Interviewer: What is the target, and where does the binder sit?

Designer: It is the GemA protein from Oceanospirillales. A 75-residue minibinder lays its third and fourth helices against the target's N-terminal helix and nearby loops. All structures and effects here are computed predictions, not measurements.

Interviewer: The target sequence is MTDTNKLKAQIHIAKQQLGMDDETYRAVLKSATGKTSSAQMGVVDLHKALQAFKDKGFKSRPPRKKTDQKKPAGPYGLLQKIKDQWRVMGEQKILRDSSDAALRSYVSRQTNGRFEAPEFLDNRNMIMVLESLKQWQLRELRERKWEDV

The starting binder, our first baseline, is SKEENKRRLREFFEKYEGYSLEKQGKELGKLFKEIAEEEGDDELLYIAEYMIYDEKFGKNFFADIKDDILEELKQ

The two are predicted to dock like this:
Amino acid sequence: MTDTNKLKAQIHIAKQQLGMDDETYRAVLKSATGKTSSAQMGVVDLHKALQAFKDKGFKSRPPRKKTDQKKPAGPYGLLQKIKDQWRVMGEQKILRDSSDAALRSYVSRQTNGRFEAPEFLDNRNMIMVLESLKQWQLRELRERKWEDV
Amino acid sequence: SKEENKRRLREFFEKYEGYSLEKQGKELGKLFKEIAEEEGDDELLYIAEYMIYDEKFGKNFFADIKDDILEELKQ
């Protein structure tokens, strides 16, 4: 994979990390580069776009593991993503109980009792749990888009 | 190897031709993860994990890089 394509990946990661909708994302790209898509950007435009996202709080470097025996294998800290997803779903009222204890119960059920807390998940099970939470959130939000008087 | 990775990418495009961008993005992410683990490329692994579990990321990123990859495969 080329360095240009890795830069394009960072721009898409920035959109996801900052929680931007498509309109805001395209506006940031257009303001920084004059283009609304990274597909046709050269290296100069990609760096301009990345700087614009860094100015908005994006951290572009993958985390370096110094204590990887205590952290998930993923370069970004999948455990924190699980906790953030759980918190957001609580704020959205998808979860009646967004406590850490409820998250531990969810993890235990999703892994058939193999892991009692998200901190103990291996990388494969962290990805599985995060994906399960995102799919649950998506189903609930799709149902809410339809009127529920 | 570089030639082996190109062959795997050609097989990917042949196998998933006609599928949605969402499906192609996720399946390309799985291939990138395998390559990243074999080569010890932490940056590619990071990208591959986003492609696999974030469907919108995988779709949009695949759409942006598809033509670049196909051009590389012409060699």
């Amino acid at each position: 994979m080329t360095d240009t394509n890795k830069l394009k990946a960072q721009i898409h990661i920035a959109k996801q990390q900052l929680g931007m909708d498509d309109e805001t994302y395209r506006a940031v790209l257009k303001s920084a580069t004059g283009k609304t898509s990274s597909a046709q950007m050269g290296v100069v435009d990609l760096h301009k776009a990345l700087q614009a996202f860094k100015d908005k709080g994006f951290k572009s470097r993958p985390p370096r593991k110094k204590t990887d025996q205590k952290k998930p294998a993923g370069p970004y800290g999948l455990l924190q993503k699980i906790k953030d997803q759980w918190r957001v779903m609580g704020e959205q009222k998808i979860l009646r109980d967004s406590s850490d204890a409820a998250l531990r119960s969810y993890v235990s059920r999703q892994t058939n009792g193999r892991f009692e807390a998200p901190e103990f998940l291996d990388n494969r099970n962290m990805i599985m749990v995060l994906e399960s939470l995102k799919q649950w959130q998506l189903r609930e939000l799709r149902e809410r888009k339809w009127e529920d008087v | 190897s570089k030639e082996e990775n190109k062959r795997r990418l050609r097989e990917f495009f042949e196998k998933y031709e006609g599928y949605s961008l969402e499906k192609q993005g996720k399946e390309l992410g799985k291939l990138f993860k395998e390559i990243a683990e074999e080569e010890g490329d932490d940056e590619l692994l990071y990208i591959a994990e986003y492609m696999i579990y974030d469907e919108k990321f995988g779709k949009n990123f695949f759409a942006d890089i598809k033509d670049d990859i196909l051009e590389e495969l012409k060699q």

What would you anticipate from I47T/E49Q?

Designer: A decline in predicted binding. Binder I47 rests against target M1, K6 and A9, while threonine keeps only A9. Binder Q49 merely grazes the target. Lost packing may matter, but the substitutions aren't separated.

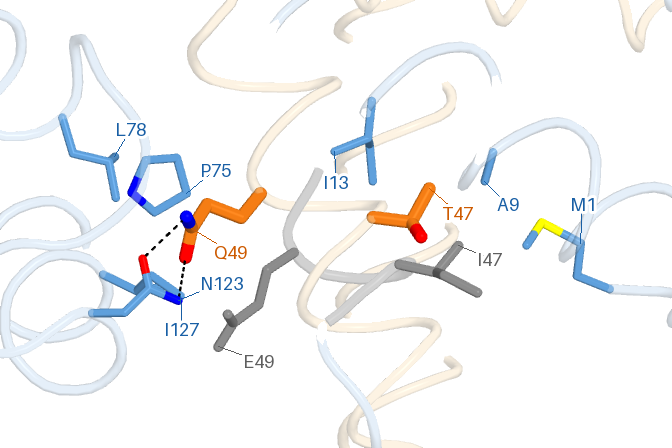
I47T/E49Q near target M1, A9, L78 and I127, with old side chains gray, new ones orange and target residues blue. These views use one predicted model apiece and draw its polar contacts as dashes; a bond that most other predictions lack is treated as absent in the text.

Interviewer: Should we expect F61I to improve the binder?

Designer: No, expect a decline. Binder F61, on helix 4, nestles among target M1, K8, A9 and H12. The mutant cannot be placed reliably, suggesting that branched isoleucine fills this space less well than a flat ring.

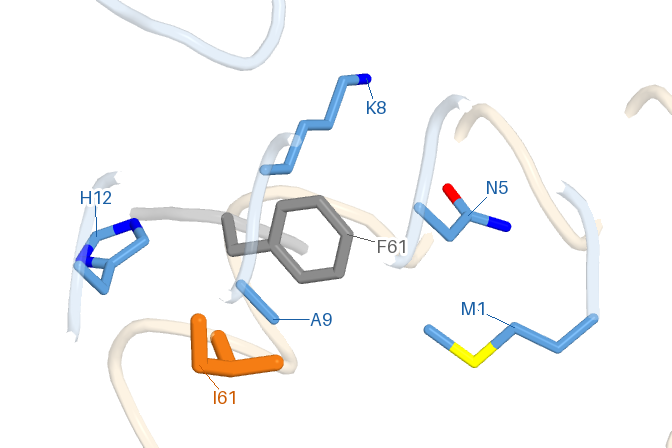
F61I beside target M1, K8, A9 and H12.

Interviewer: How does Y46R/Y50F look?

Designer: Poor; modelled binding deteriorates. Both helix 3 tyrosines touch target I13, and binder Y46 hydrogen-bonds to target Q17. The mutant's placement is uncertain, and neither substitution can be blamed alone.

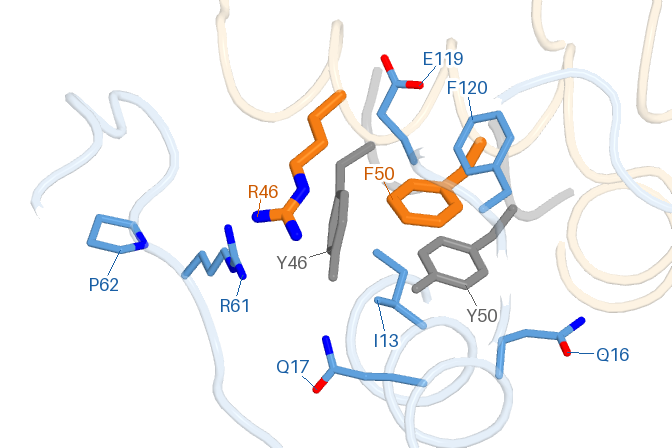
Y46R/Y50F with target I13, Q16 and Q17.

Interviewer: Does K56E/F62Y give the target a stronger partner?

Designer: Yes, a stronger one is predicted, and it becomes the baseline. Binder K56 pairs with target D22 but sits near positive K15. In a shifted pose, glutamate forms a salt bridge with target K15 and a hydrogen bond with Q16, despite nearby D22. Binder position 62 makes no steady contact either way, so the charge reversal is the likelier, though unproven, cause.

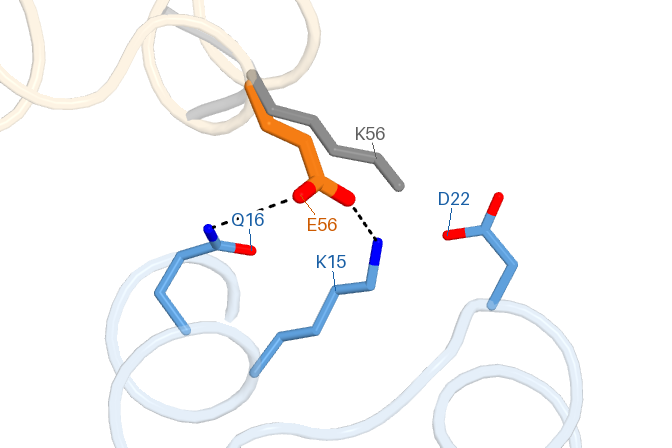
K56E with target K15, Q16 and D22, the old binder overlaid on the new pose.

Interviewer: In your opinion, does E56D/D64S bind more poorly or more strongly than that baseline?

Designer: More poorly, by prediction. The pose shifts, and binder D56 keeps its bonds to target K15 and Q16. Serine at 64, however, gives up aspartate's salt bridge to target K8 and hydrogen bonds to H12 and S38, which may be the cost.

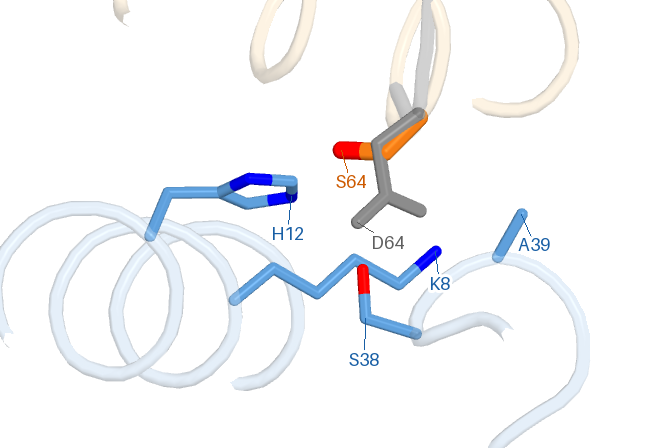
D64S with target K8, H12, S38 and A39, overlaid in the new pose.

Interviewer: Does I47T/D68Q leave affinity intact?

Designer: Yes, predicted affinity is about the same, and the baseline stays. Threonine again keeps only target A9, while binder position 68 trades a salt bridge with target K8 for a hydrogen bond to T2. The pose shifts and binder Y53 meets target F120, perhaps compensating.

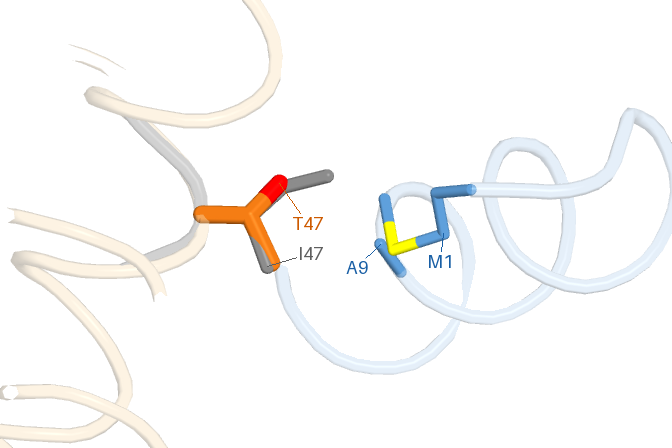
I47T with target M1 and A9, overlaid in the new pose.

Interviewer: What would you anticipate from K6R in the binder?

Designer: A predicted improvement, and it is carried forward. Neither side chain at this helix 1 position steadily touches the target. Binder Y46 gains packing against target K81, but the contacts don't explain how.

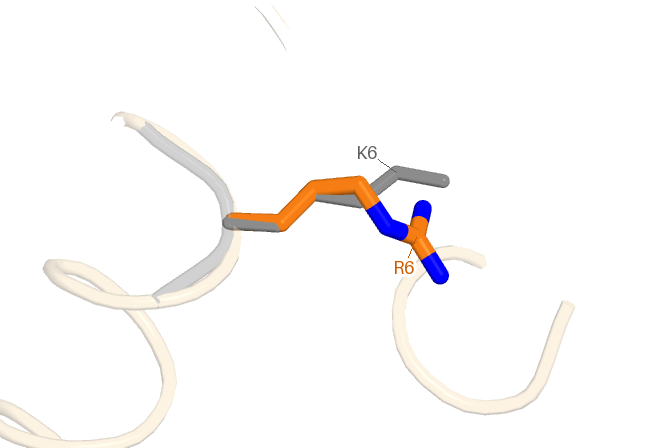
Binder K6R, overlaid in the new pose, with no target residue close enough to draw.

Interviewer: If we introduce E56V/I69H, should the binder improve?

Designer: No, expect a large decline. Valine touches target Q16 but cannot pair with K15, while binder H69 gains a hydrogen bond to target N5. The pose moves, and binder Y46 and Y50 lose target K81. The missing charge plausibly contributes, though it isn't isolated.

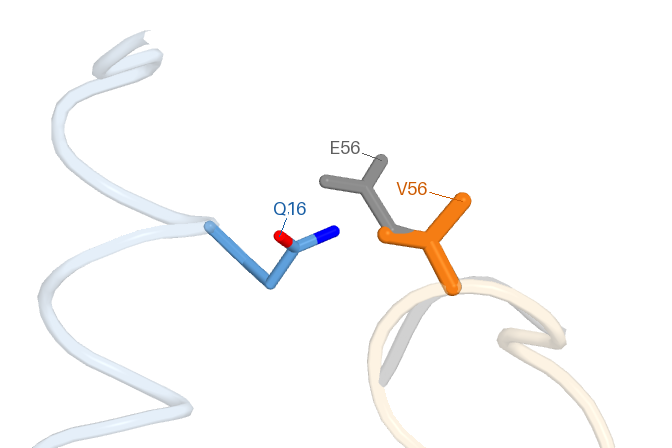
E56V with target Q16, overlaid in the new pose.

Interviewer: How does D64S look alone?

Designer: Very poor; computed binding falls sharply. Binder D64 pairs with target K8 and hydrogen-bonds to H12, S38 and the A39 backbone. Serine keeps the H12 bond and makes a backbone hydrogen bond with K8, but the salt bridge goes and the pose shifts. A small hydroxyl apparently cannot replace a carboxylate serving several partners.

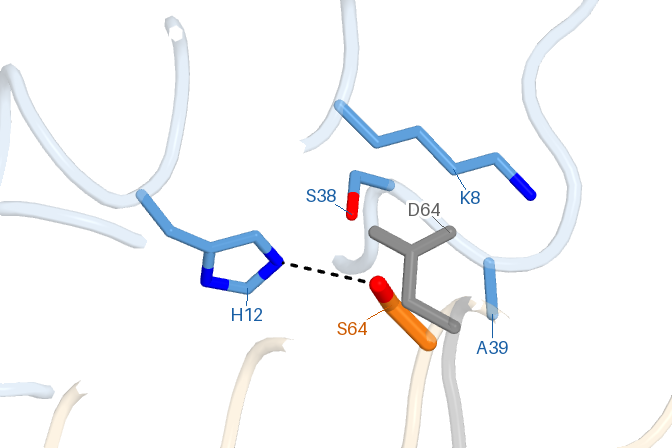
D64S among target K8, H12, S38 and A39.

Interviewer: Does F61R make a stronger partner than the baseline?

Designer: No, a far weaker one is predicted, with no dependable pose. Arginine would bring positive charge beside target K8 and remove the ring covering M1 and A9, both probably unfavorable.

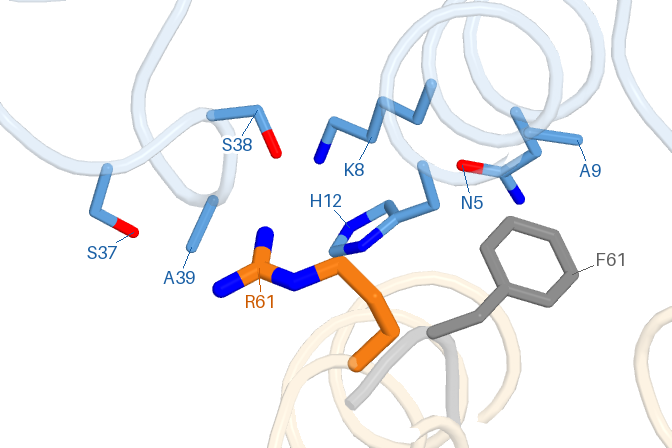
F61R laid onto the earlier pose, near target K8, A9 and H12.

Interviewer: And is F61Q weaker or stronger than the baseline?

Designer: Far weaker, as modelled. The binder adopts a different pose, with Q61 against target Q16, away from the phenylalanine's partners. Glutamine is neutral and isoleucine nonpolar, so the common problem at 61 seems to be losing the ring.

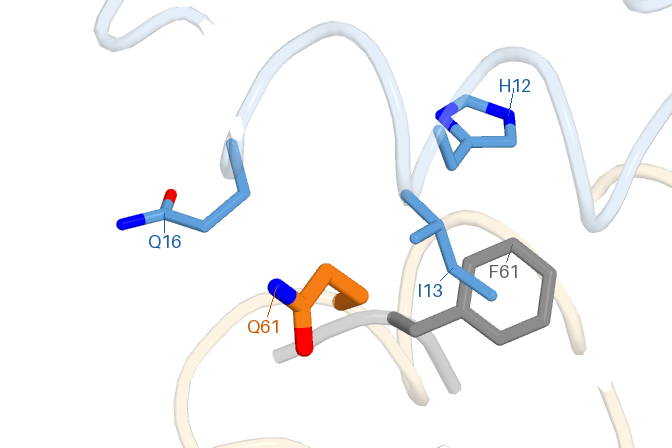
F61Q with target H12, I13 and Q16, overlaid in the new pose.

Interviewer: Does D64W preserve affinity?

Designer: No, predicted affinity drops steeply, and no trustworthy pose emerges. Tryptophan cannot pair with target K8 and may crowd S38 and A39. Small serine also fares badly, which points to the missing carboxylate.

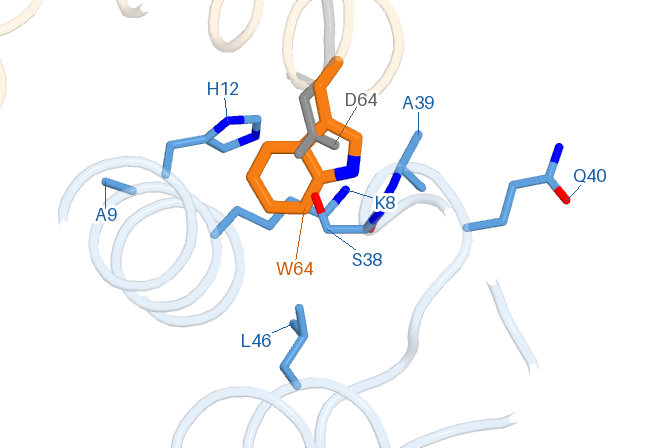
D64W laid onto the earlier pose, near target K8, H12, S38 and A39.

Interviewer: What outcome would you anticipate for D42M?

Designer: A large predicted decline. Binder D42, on helix 3, lies against target Y76 and forms a salt bridge with R64. Methionine only brushes target K65, and as the pose shifts, binder Y46 loses target R61, K81 and D84. The charge pair may anchor this end of the helix.

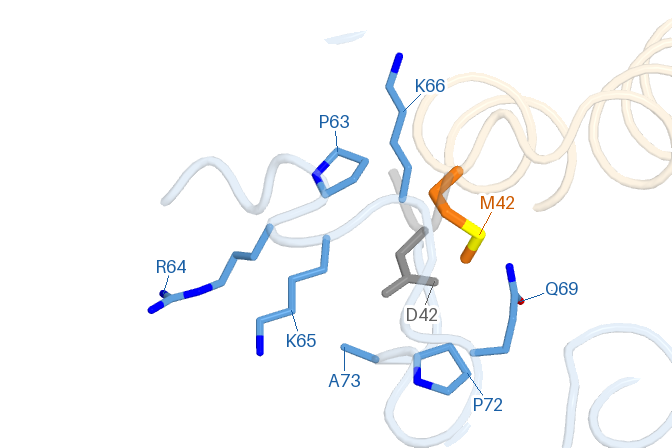
D42M near target P63, R64 and K65.

Interviewer: Should we expect a gain from L45I/F57H?

Designer: No, expect a steep decline. Binder L45 only skims target Y76, whereas binder F57 covers target H12, I13 and Q16. The smaller, more polar histidine is the likelier cause, but paired substitutions and an unresolved pose leave that open.

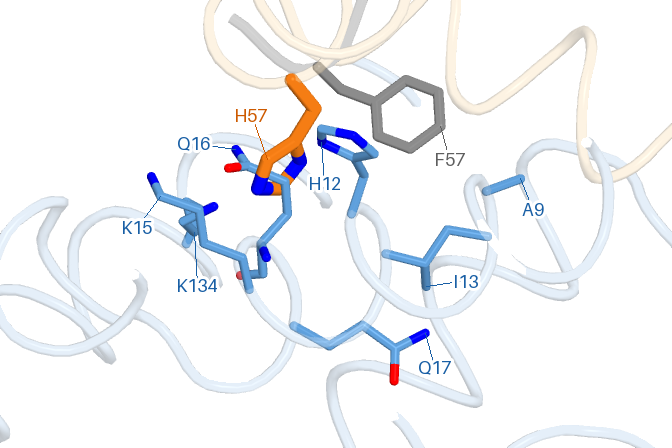
F57H laid onto the earlier pose, near target H12, I13 and Q16.

Interviewer: How does Y50F/F61I look?

Designer: Very poor; predicted binding deteriorates greatly, without a reliable placement. In the baseline, binder Y50 leans on target I13 and K81. F61I is unfavorable alone in the starting design, so this says little about the tyrosine's hydroxyl.

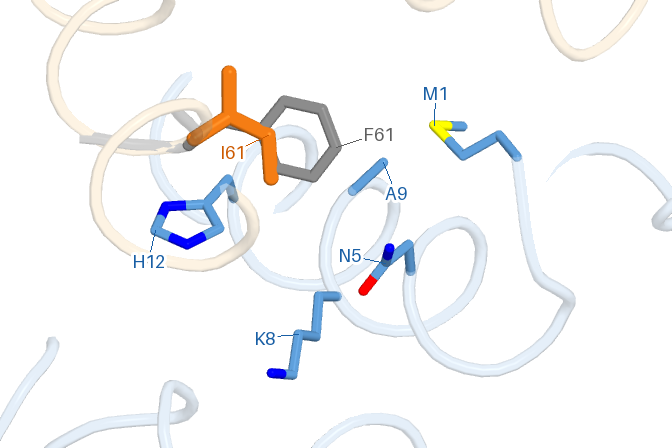
F61I laid onto the earlier pose, near target M1, K8, A9 and H12.

Interviewer: Does I47A give the target a stronger partner?

Designer: No, a much weaker one in the prediction. Alanine hardly reaches target A9 and I13, and loses M1 and K6. Elsewhere, binder D42 loses packing against target R64. Position 47 seems to need some bulk, which threonine partly supplies.

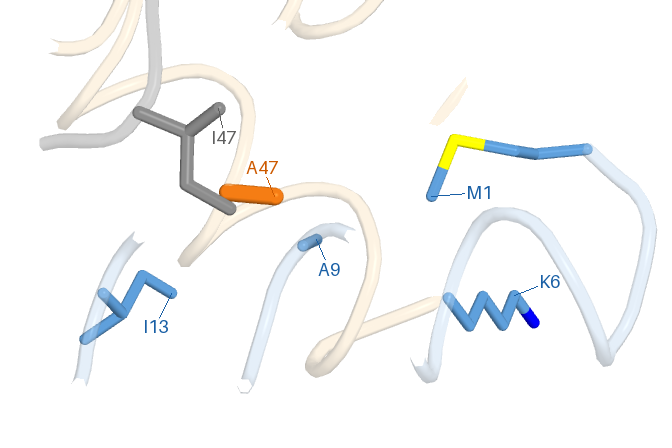
I47A with target M1, K6, A9 and I13.

Interviewer: Would you judge Y46E/F57Y a poorer or better binder than the baseline?

Designer: Far poorer, as computed. Binder Y46 contacts target I13, R61, Y76, Q80 and K81, and hydrogen-bonds to Q17 and D84. In a shifted pose, glutamate only grazes target Q10 and R61. Binder Y57 keeps the ring's packing and adds a hydrogen bond to the target's A9 backbone, so suspicion falls mainly on Y46E.

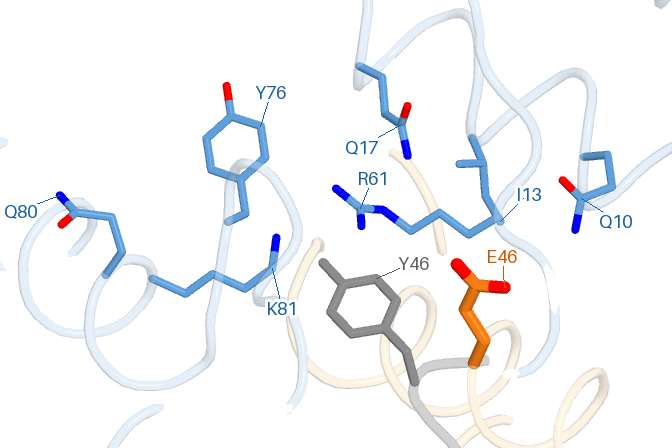
Y46E with target Q10, I13, Q17, R61, Y76 and K81.

Interviewer: Which design is best overall?

Designer: The one carrying K6R/K56E/F62Y, predicted to bind far better than the start, with a confidently modelled interface: SKEENRRRLREFFEKYEGYSLEKQGKELGKLFKEIAEEEGDDELLYIAEYMIYDEEFGKNFYADIKDDILEELKQ

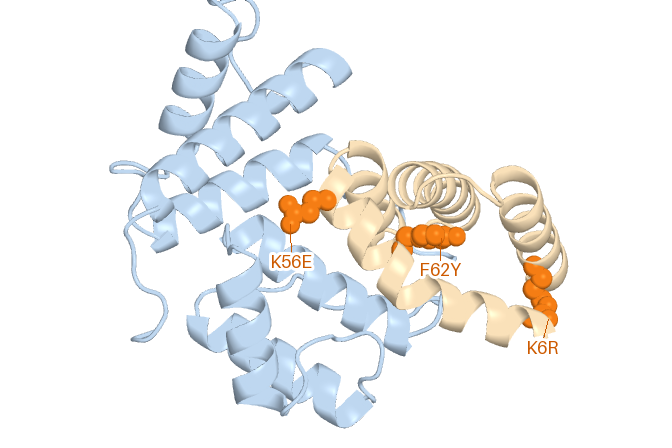
The final complex, target pale blue and binder pale orange, with K6R/K56E/F62Y as orange spheres.

Interviewer: What does this target want from a binder?

Designer: The predictions favor a nonpolar core against the target's N-terminal helix: phenylalanine at binder position 61, a side chain with isoleucine's bulk at 47 and, less certainly, large aromatic rings at 46, 50 and 57. Around it they favor acids facing the target's positive charges, with binder D64 at target K8, binder D42 at target R64 and probably binder E56 at target K15. Arginine at binder position 6 helps for unclear reasons. They disfavor replacing the ring at 61, shrinking 47 to alanine, or exchanging those acids for neutral side chains.